Changing a minibinder against benzoylsuccinyl-CoA thiolase

The target is benzoylsuccinyl-CoA thiolase from Actinomycetota.

Target sequence: MGEPMKQTPVLEGAFVSDPEPALVGSRCRSCETVAFPAGFTCPNPRCAHKDVVATPLSRIGRLASWTTVHFPPPPPFVAPDPFVPITVVEVEFVSEGIQVVGPLAGGSVDQLRMGMAMETVVEPYYSDDSGEVIGWKFRPAGGDAHE

Starting binder sequence: RRWRRRAFFAMFRPDSPDEPLGAMLLRRPDGNKYLVFLYRRGDKYGLWIINADARESEEVVADTEEELDEYLDRHFRRR

Here is the predicted structure of the unmutated complex.
């Protein structure tokens, strides 16, 4: 109660929470290749510049695939104890030209439809002795607030 | 469009010697889905290939990440 909850990102620099949750990748200034996680150089071997900058990815992508894992993944992955099945979704970020995999947040598997809008959120993956480990997840985009 | 299967999902075990590098949902030609984790262990690279439907897993180890990308292209990609 009186101590601040410590939060550690599951992967440093891979996402931001402000002003809104978004993944952070890299974009090559020369060939425009986007990568996630962000690279230190351009992954295109033909690229003369090798000059990348950090870039927030779109907050909304399209559902490309999903599966529910019914047994603990092997190390190095952390699974809940007792184990609860984990639904994992693949989201396509069309303008960036990449797909990112993450846990489903909110909603149920029954709501999932190919191509549906999925929004990025940042939530705890698990807690350990040091506090919470936080990471990205994807949830069905709620009704558009502007409509 | 050369980075067609770079996706990331990680729920790290903090004391693991393995460094997670990415995760993908891929299909084999028979249509079954697999959750595939890419990792590095020292100077080697590995894939954990998890068949969520059949509750099976398999590990593939190689000297380079490129060898694992080629493995994935041969065994999972359908174009």
């Amino acid at each position: 109660m009186g101590e601040p909850m410590k939060q550690t990102p599951v992967l440093e620099g891979a996402f931001v929470s402000d002003p809104e949750p978004a993944l952070v990748g890299s974009r090559c200034r020369s060939c425009e290749t986007v990568a996630f996680p962000a690279g230190f150089t351009c992954p295109n071997p033909r690229c003369a510049h090798k000059d990348v900058v950090a870039t927030p990815l779109s907050r909304i992508g399209r559902l490309a695939s999903w599966t529910t894992v019914h047994f603990p993944p092997p190390p190095p992955f952390v699974a809940p104890d007792p184990f609860v099945p984990i639904t994992v979704v693949e989201v396509e970020f069309v303008s960036e030209g990449i797909q990112v995999v993450g846990p489903l947040a909110g909603g149920s598997v029954d709501q999932l439809r190919m191509g549906m809008a999925m929004e990025t959120v940042v939530e705890p993956y698990y807690s350990d002795d040091s506090g919470e480990v936080i990471g990205w997840k994807f949830r069905p985009a709620g009704g558009d607030a502007h409509e | 469009r050369r980075w067609r299967r770079r996706a990331f999902f990680a729920m790290f075990r903090p004391d693991s010697p393995d460094e997670p590098l990415g995760a993908m949902l891929l299909r084999r030609p028979d249509g079954n889905k697999y959750l595939v984790f890419l990792y590095r262990r020292g100077d080697k690279y590995g894939l954990w290939i998890i068949n969520a439907d059949a509750r099976e897993s398999e590990e593939v180890v190689a000297d380079t990440e490129e060898e694992l990308d080629e493995y994935l292209d041969r065994h999972f990609r359908r174009r």

All structures and binding effects described here are predicted by computer rather than measured in a laboratory.

1. R2I is predicted to be binding-neutral relative to the template, the best design so far, which for now is the starting binder. Neither arginine nor isoleucine holds a steady contact with the target from this loop position, which may be why the charge is dispensable. Only changes that improve on the template are carried forward.

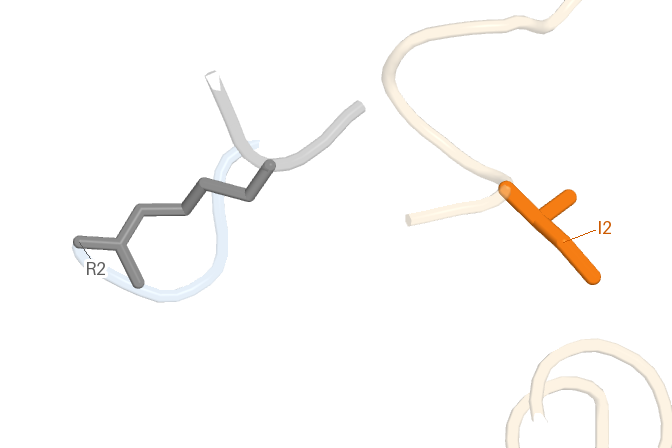
R2I with the old binder laid onto the new pose, old side chain gray and new orange; target residues, blue in close-ups, are too distant to appear. Throughout, dashed lines are the polar contacts of just the one model drawn; the text goes by what most predictions agree on, which may be fewer bonds.

2. Here's the takeaway for L25D+K33I: predicted binding deteriorates. L25, on the binder's first strand, rests against target S65, W66 and T67, whereas aspartate puts a negative charge near target E90. On the second strand, K33I trades hydrogen bonds to target S65 and the W66 backbone for packing on T67. Repulsion and lost bonds could both contribute.

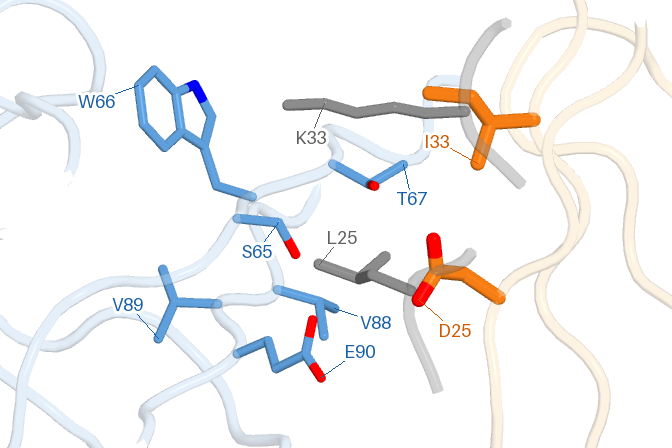
L25D+K33I with target S65, W66, T67, V88, V89 and E90.

3. Flagging K33R+L35E: probably looser than the template, as modelled. Arginine keeps the hydrogen bond to the target's W66 backbone but loses the one to S65. On the second strand, L35 packs against target V88, which glutamate only grazes. A charge likely suits this nonpolar spot poorly, though neither change is tested alone.

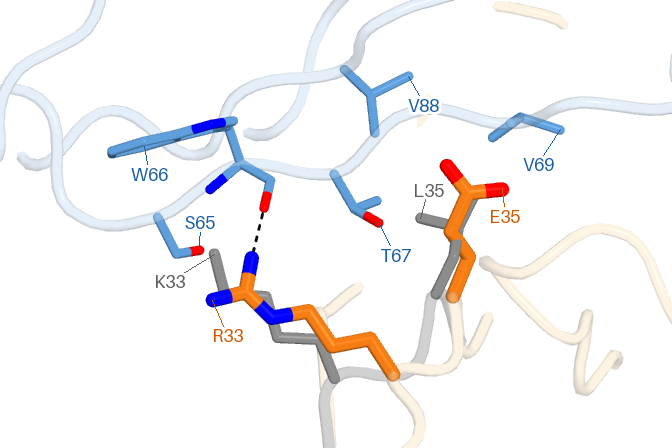
K33R+L35E with target S65, W66, T67, V69 and V88.

4. F8W is computed to be binding-neutral. The loop phenylalanine lies against target L11 and W136, with a backbone hydrogen bond to W136. Tryptophan instead meets target V88, V101, G102 and P103, apparently exchanging one nonpolar patch for a comparable one.

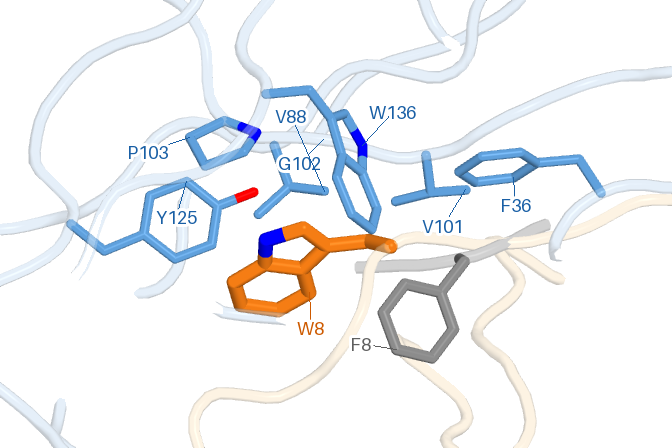
F8W with target F36, V88, V101, G102, P103, Y125 and W136.

5. The takeaway for L25V+N51K: predicted binding holds steady. Valine touches target E90 in place of S65, W66 and T67, while position 51, on the third strand, remains peripheral. The binder shifts, and its K33 loses the bond to target W66. New contacts may compensate: binder Y39 reaches target P76 and F77, and binder R41 bonds to the target's P75 backbone.

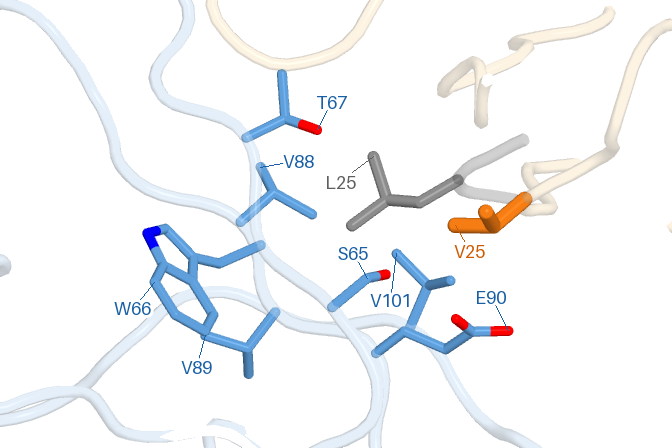
L25V with target S65, W66, T67, V88, V89, E90 and V101.

6. Flagging L25I: probably indistinguishable from the template in predicted binding. Isoleucine preserves leucine's packing against target S65, W66 and T67 and adds V88 and V89. A similarly sized hydrophobic side chain seems to serve equally well.

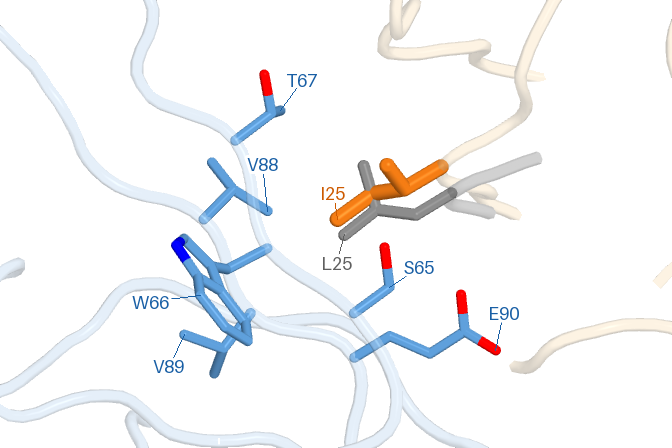
L25I with target S65, W66, T67, V88, V89 and E90.

7. M11I+F12V is expected to be binding-neutral. Loop position 11 keeps its packing on target Y125 and its hydrogen bond with V78, which joins backbones and so need not depend on methionine. Position 12 gives up target V10 and a backbone hydrogen bond to Y126, but settles against P76 and F77, perhaps an even trade.

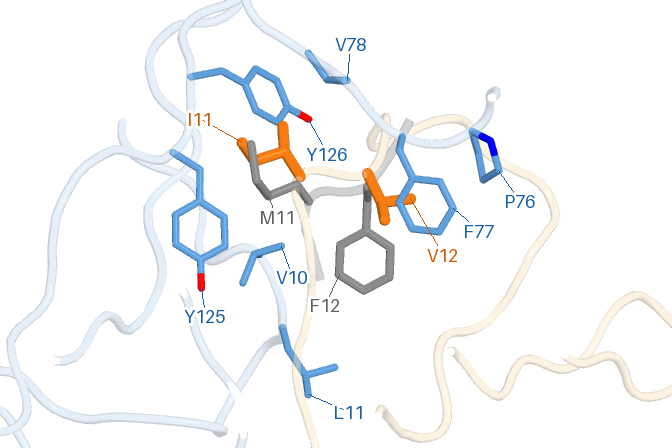
M11I+F12V with target V10, L11, P76, F77, V78, Y125 and Y126.

8. Here's the takeaway for F9L+P14S: modelled binding holds steady. In the same loop, F9 covers target V101, G102 and P103, while leucine merely brushes Y125. Position 14 skims target Y126 and D128 either way. The contacts do not explain why losing the aromatic packing costs so little.

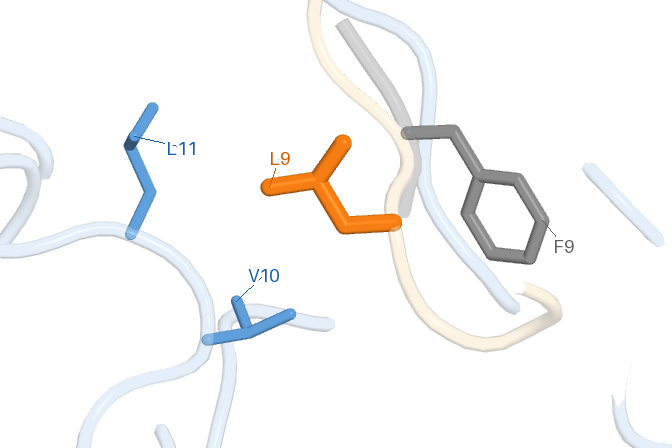
F9L with target V10 and L11, the old binder laid onto the new pose.

9. Flagging L25K: the prediction is probably looser binding than the template's. Lysine forms a salt bridge with target E90 but abandons the packing on S65, W66 and T67. The binder shifts and gains contacts elsewhere, while its K33, L35 and I50 lose their holds on target W66, V88 and F71, respectively. The charge pair apparently cannot repay that disruption.

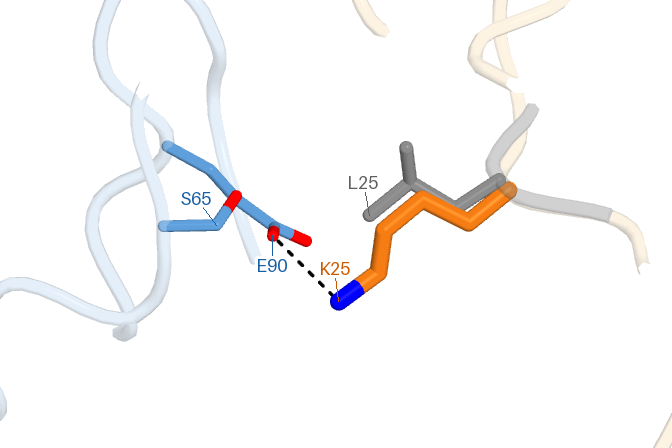
L25K with target S65 and E90, the old binder laid onto the new pose.

10. F9T+E56R is predicted to be binding-neutral. Threonine loses the ring's contacts with target V101, G102 and P103 and only grazes W136, again suggesting that binder F9 is replaceable. Position 56, on the fourth strand, hardly reaches target F71 with either charge.

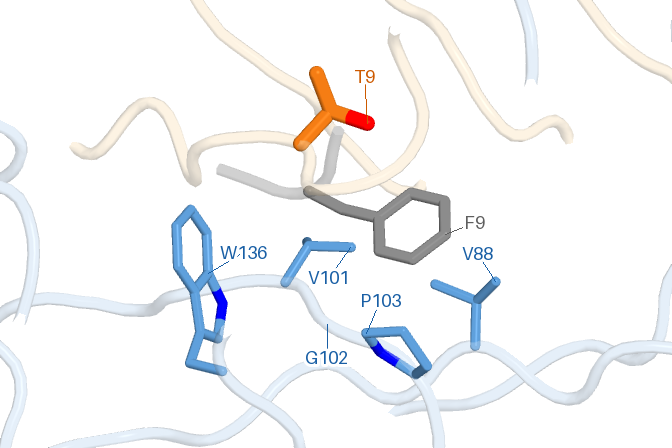
F9T with target V88, V101, G102, P103 and W136.

11. The takeaway for M11I+F12Y: computed binding holds steady. Isoleucine retains the backbone bond with target V78, and both new side chains lean on target F77 in place of the earlier contacts with V10, Y125 and Y126. This loop seems able to pack in several comparable ways.

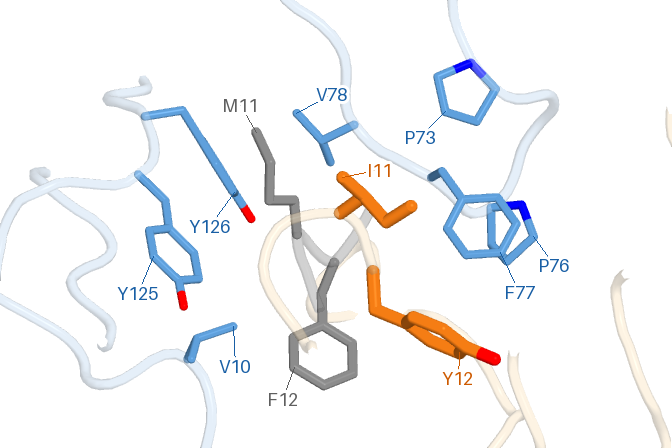
M11I+F12Y with target V10, P73, P76, F77, V78, Y125 and Y126.

12. Flagging E56L: probably indistinguishable from the template, as modelled. Leucine, like glutamate, makes only glancing contact with target F71, so the added hydrophobic surface presumably has little to rest against.

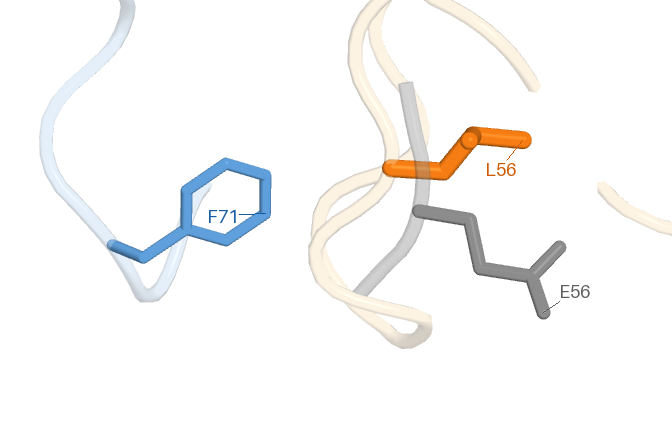
E56L with target F71.

13. F8L+W48A is computed to be binding-neutral. Leucine keeps position 8 against target L11 and W136, though without the backbone hydrogen bond. On the third strand, alanine loses tryptophan's packing on target P74, suggesting that the large ring brings little net benefit.

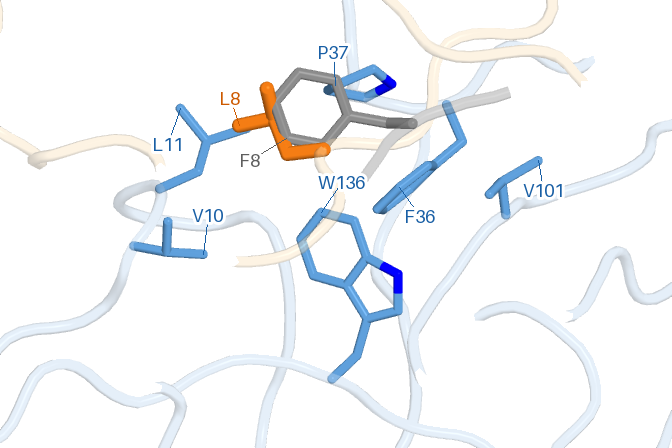
F8L with target V10, L11, F36, P37, V101 and W136.

14. Here's the takeaway for R55P: predicted binding improves. Both residues pack against target F71, but proline restricts the backbone and may hold its loop in a more favorable shape. Elsewhere, binder R13 trades a backbone bond with target P76 for a salt bridge with D128, and binder P14 gains target T8 and V133. This design becomes the template.

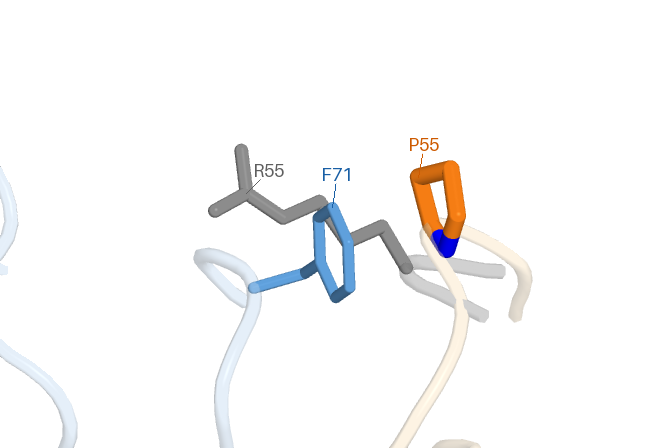
R55P with target F71, the old binder laid onto the new pose.

15. Flagging A10Y+P14I: probably looser than the template, by prediction. At loop position 10, tyrosine packs on target V10 and L11, where alanine makes little contact. However, isoleucine leaves proline's site on target T8, V10 and V133 for P76 and F77. Binder R13 loses its salt bridge and takes over binder M11's backbone bond with target V78. This rearrangement may outweigh the added packing.

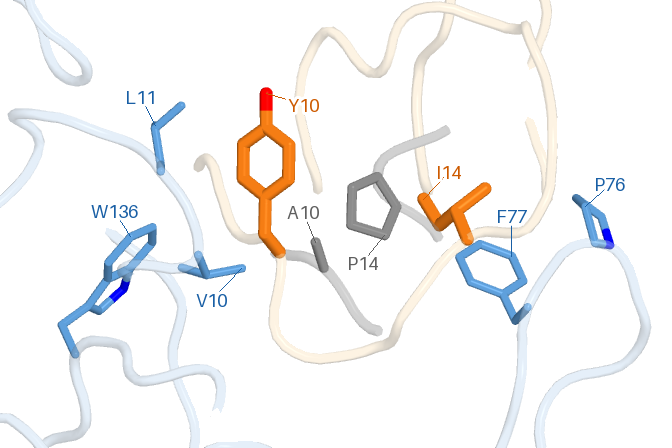
A10Y+P14I with target V10, L11, P76, F77 and W136, the old binder laid onto the new pose.

16. L21P is expected to be binding-neutral. The first-strand leucine only brushes target P37, and proline makes no lasting contact, so there is probably little to lose locally. Binder P14 also slips off target T8 and V133 without an evident penalty.

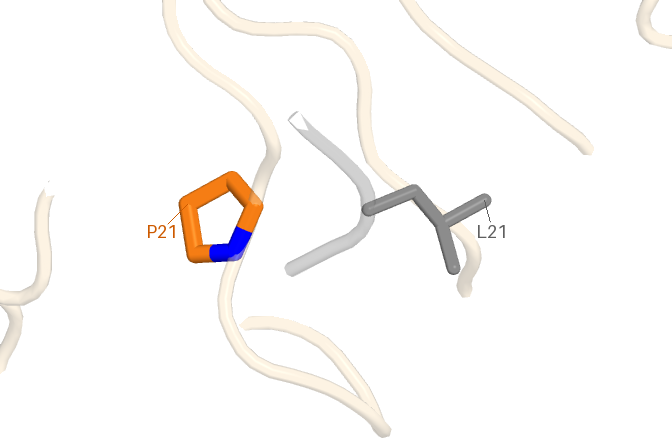
L21P with the old binder laid onto the new pose and no target residue near enough to draw.

17. The takeaway for L25I, now alongside P55: predicted binding holds steady. Isoleucine keeps target W66, T67, V88 and V89 and exchanges V101 for S65, while binder K33 gains a bond to the target's W66 backbone. Leucine and isoleucine again look interchangeable.

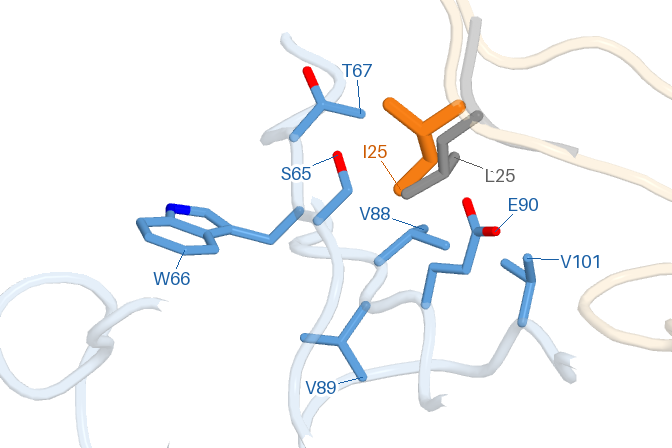
L25I with target S65, W66, T67, V88, V89, E90 and V101.

18. Flagging A10N+W48L: predicted to be far tighter than the template. Where alanine scarcely touches target V10, asparagine packs against it and hydrogen-bonds to its backbone. W48 presses on target P74, P76 and F77, whereas leucine only skims that loop. Binder W3, A7 and F8 also gain contacts with target P45, Q99 and F36, respectively. The new bond and the reduced bulk may both help, but their shares cannot be separated. Both changes enter the template.

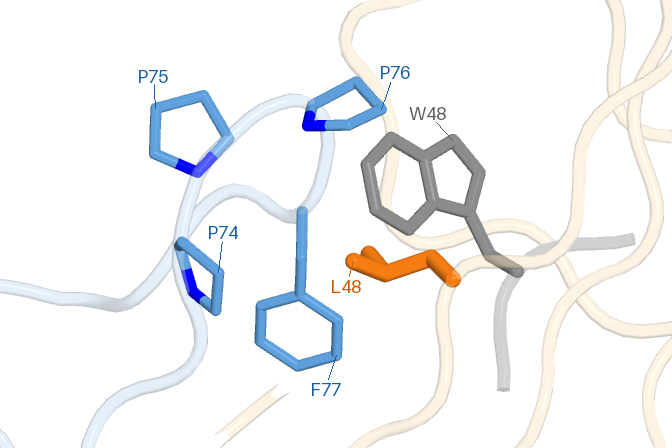
W48L with target P74, P75, P76 and F77.

19. L48V is a large loss for predicted binding. Leucine lightly touches target P74 through F77, while the shorter, beta-branched valine grazes only P74 and P76. Binder R13 loses its salt bridge with target D128, and binder D18 leaves target P76. Leucine's shape may help seat this template, but alanine is tolerated in design 13, so length alone is no explanation, and these faint contacts do not account for the size of the loss.

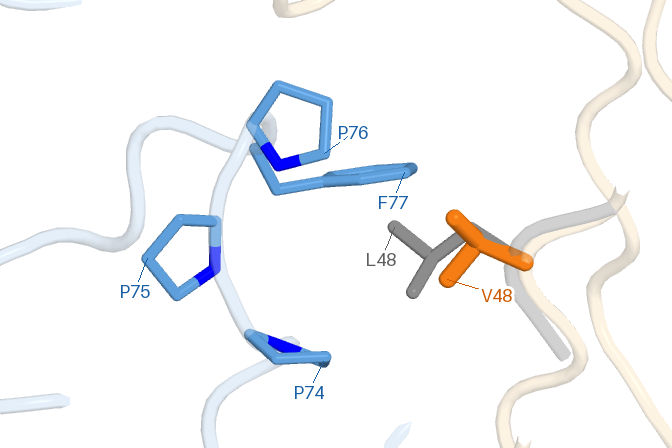
L48V with target P74, P75, P76 and F77.

The best overall is design 18, which carries A10N+W48L+R55P and is predicted to bind far better than the starting binder.

Final binder sequence: RRWRRRAFFNMFRPDSPDEPLGAMLLRRPDGNKYLVFLYRRGDKYGLLIINADAPESEEVVADTEEELDEYLDRHFRRR

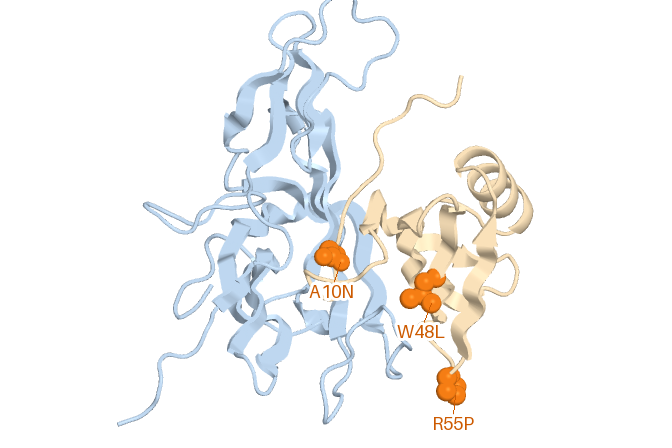
The final complex, with the target pale blue, the binder pale orange and the side chains that differ from the start as orange spheres.

For this target, the predictions favor broad nonpolar packing secured by backbone hydrogen bonds. In the binder's loop, F8 lies against target L11, F36, P37 and W136, while M11 and F12 meet target F77 and bond to V78 and Y126, respectively. These positions accept other hydrophobic or aromatic side chains, and position 9 tolerates even threonine. The favored combination adds proline at binder position 55 against target F71, and asparagine at 10, bonding to target V10, together with leucine at 48 beside the target's proline-rich loop.

On the binder's strands, the predictions favor leucine or isoleucine at 25, with valine tolerated, and keeping K33 and L35. They argue against a charge at 25, even one that forms a salt bridge, and against valine at 48. Glutamate at 35 and the A10Y+P14I pair also look worth avoiding, though that evidence comes only from combined changes. Once the salt bridge between binder R13 and target D128 is present, the designs that lose it are predicted to bind less well, so it appears worth preserving.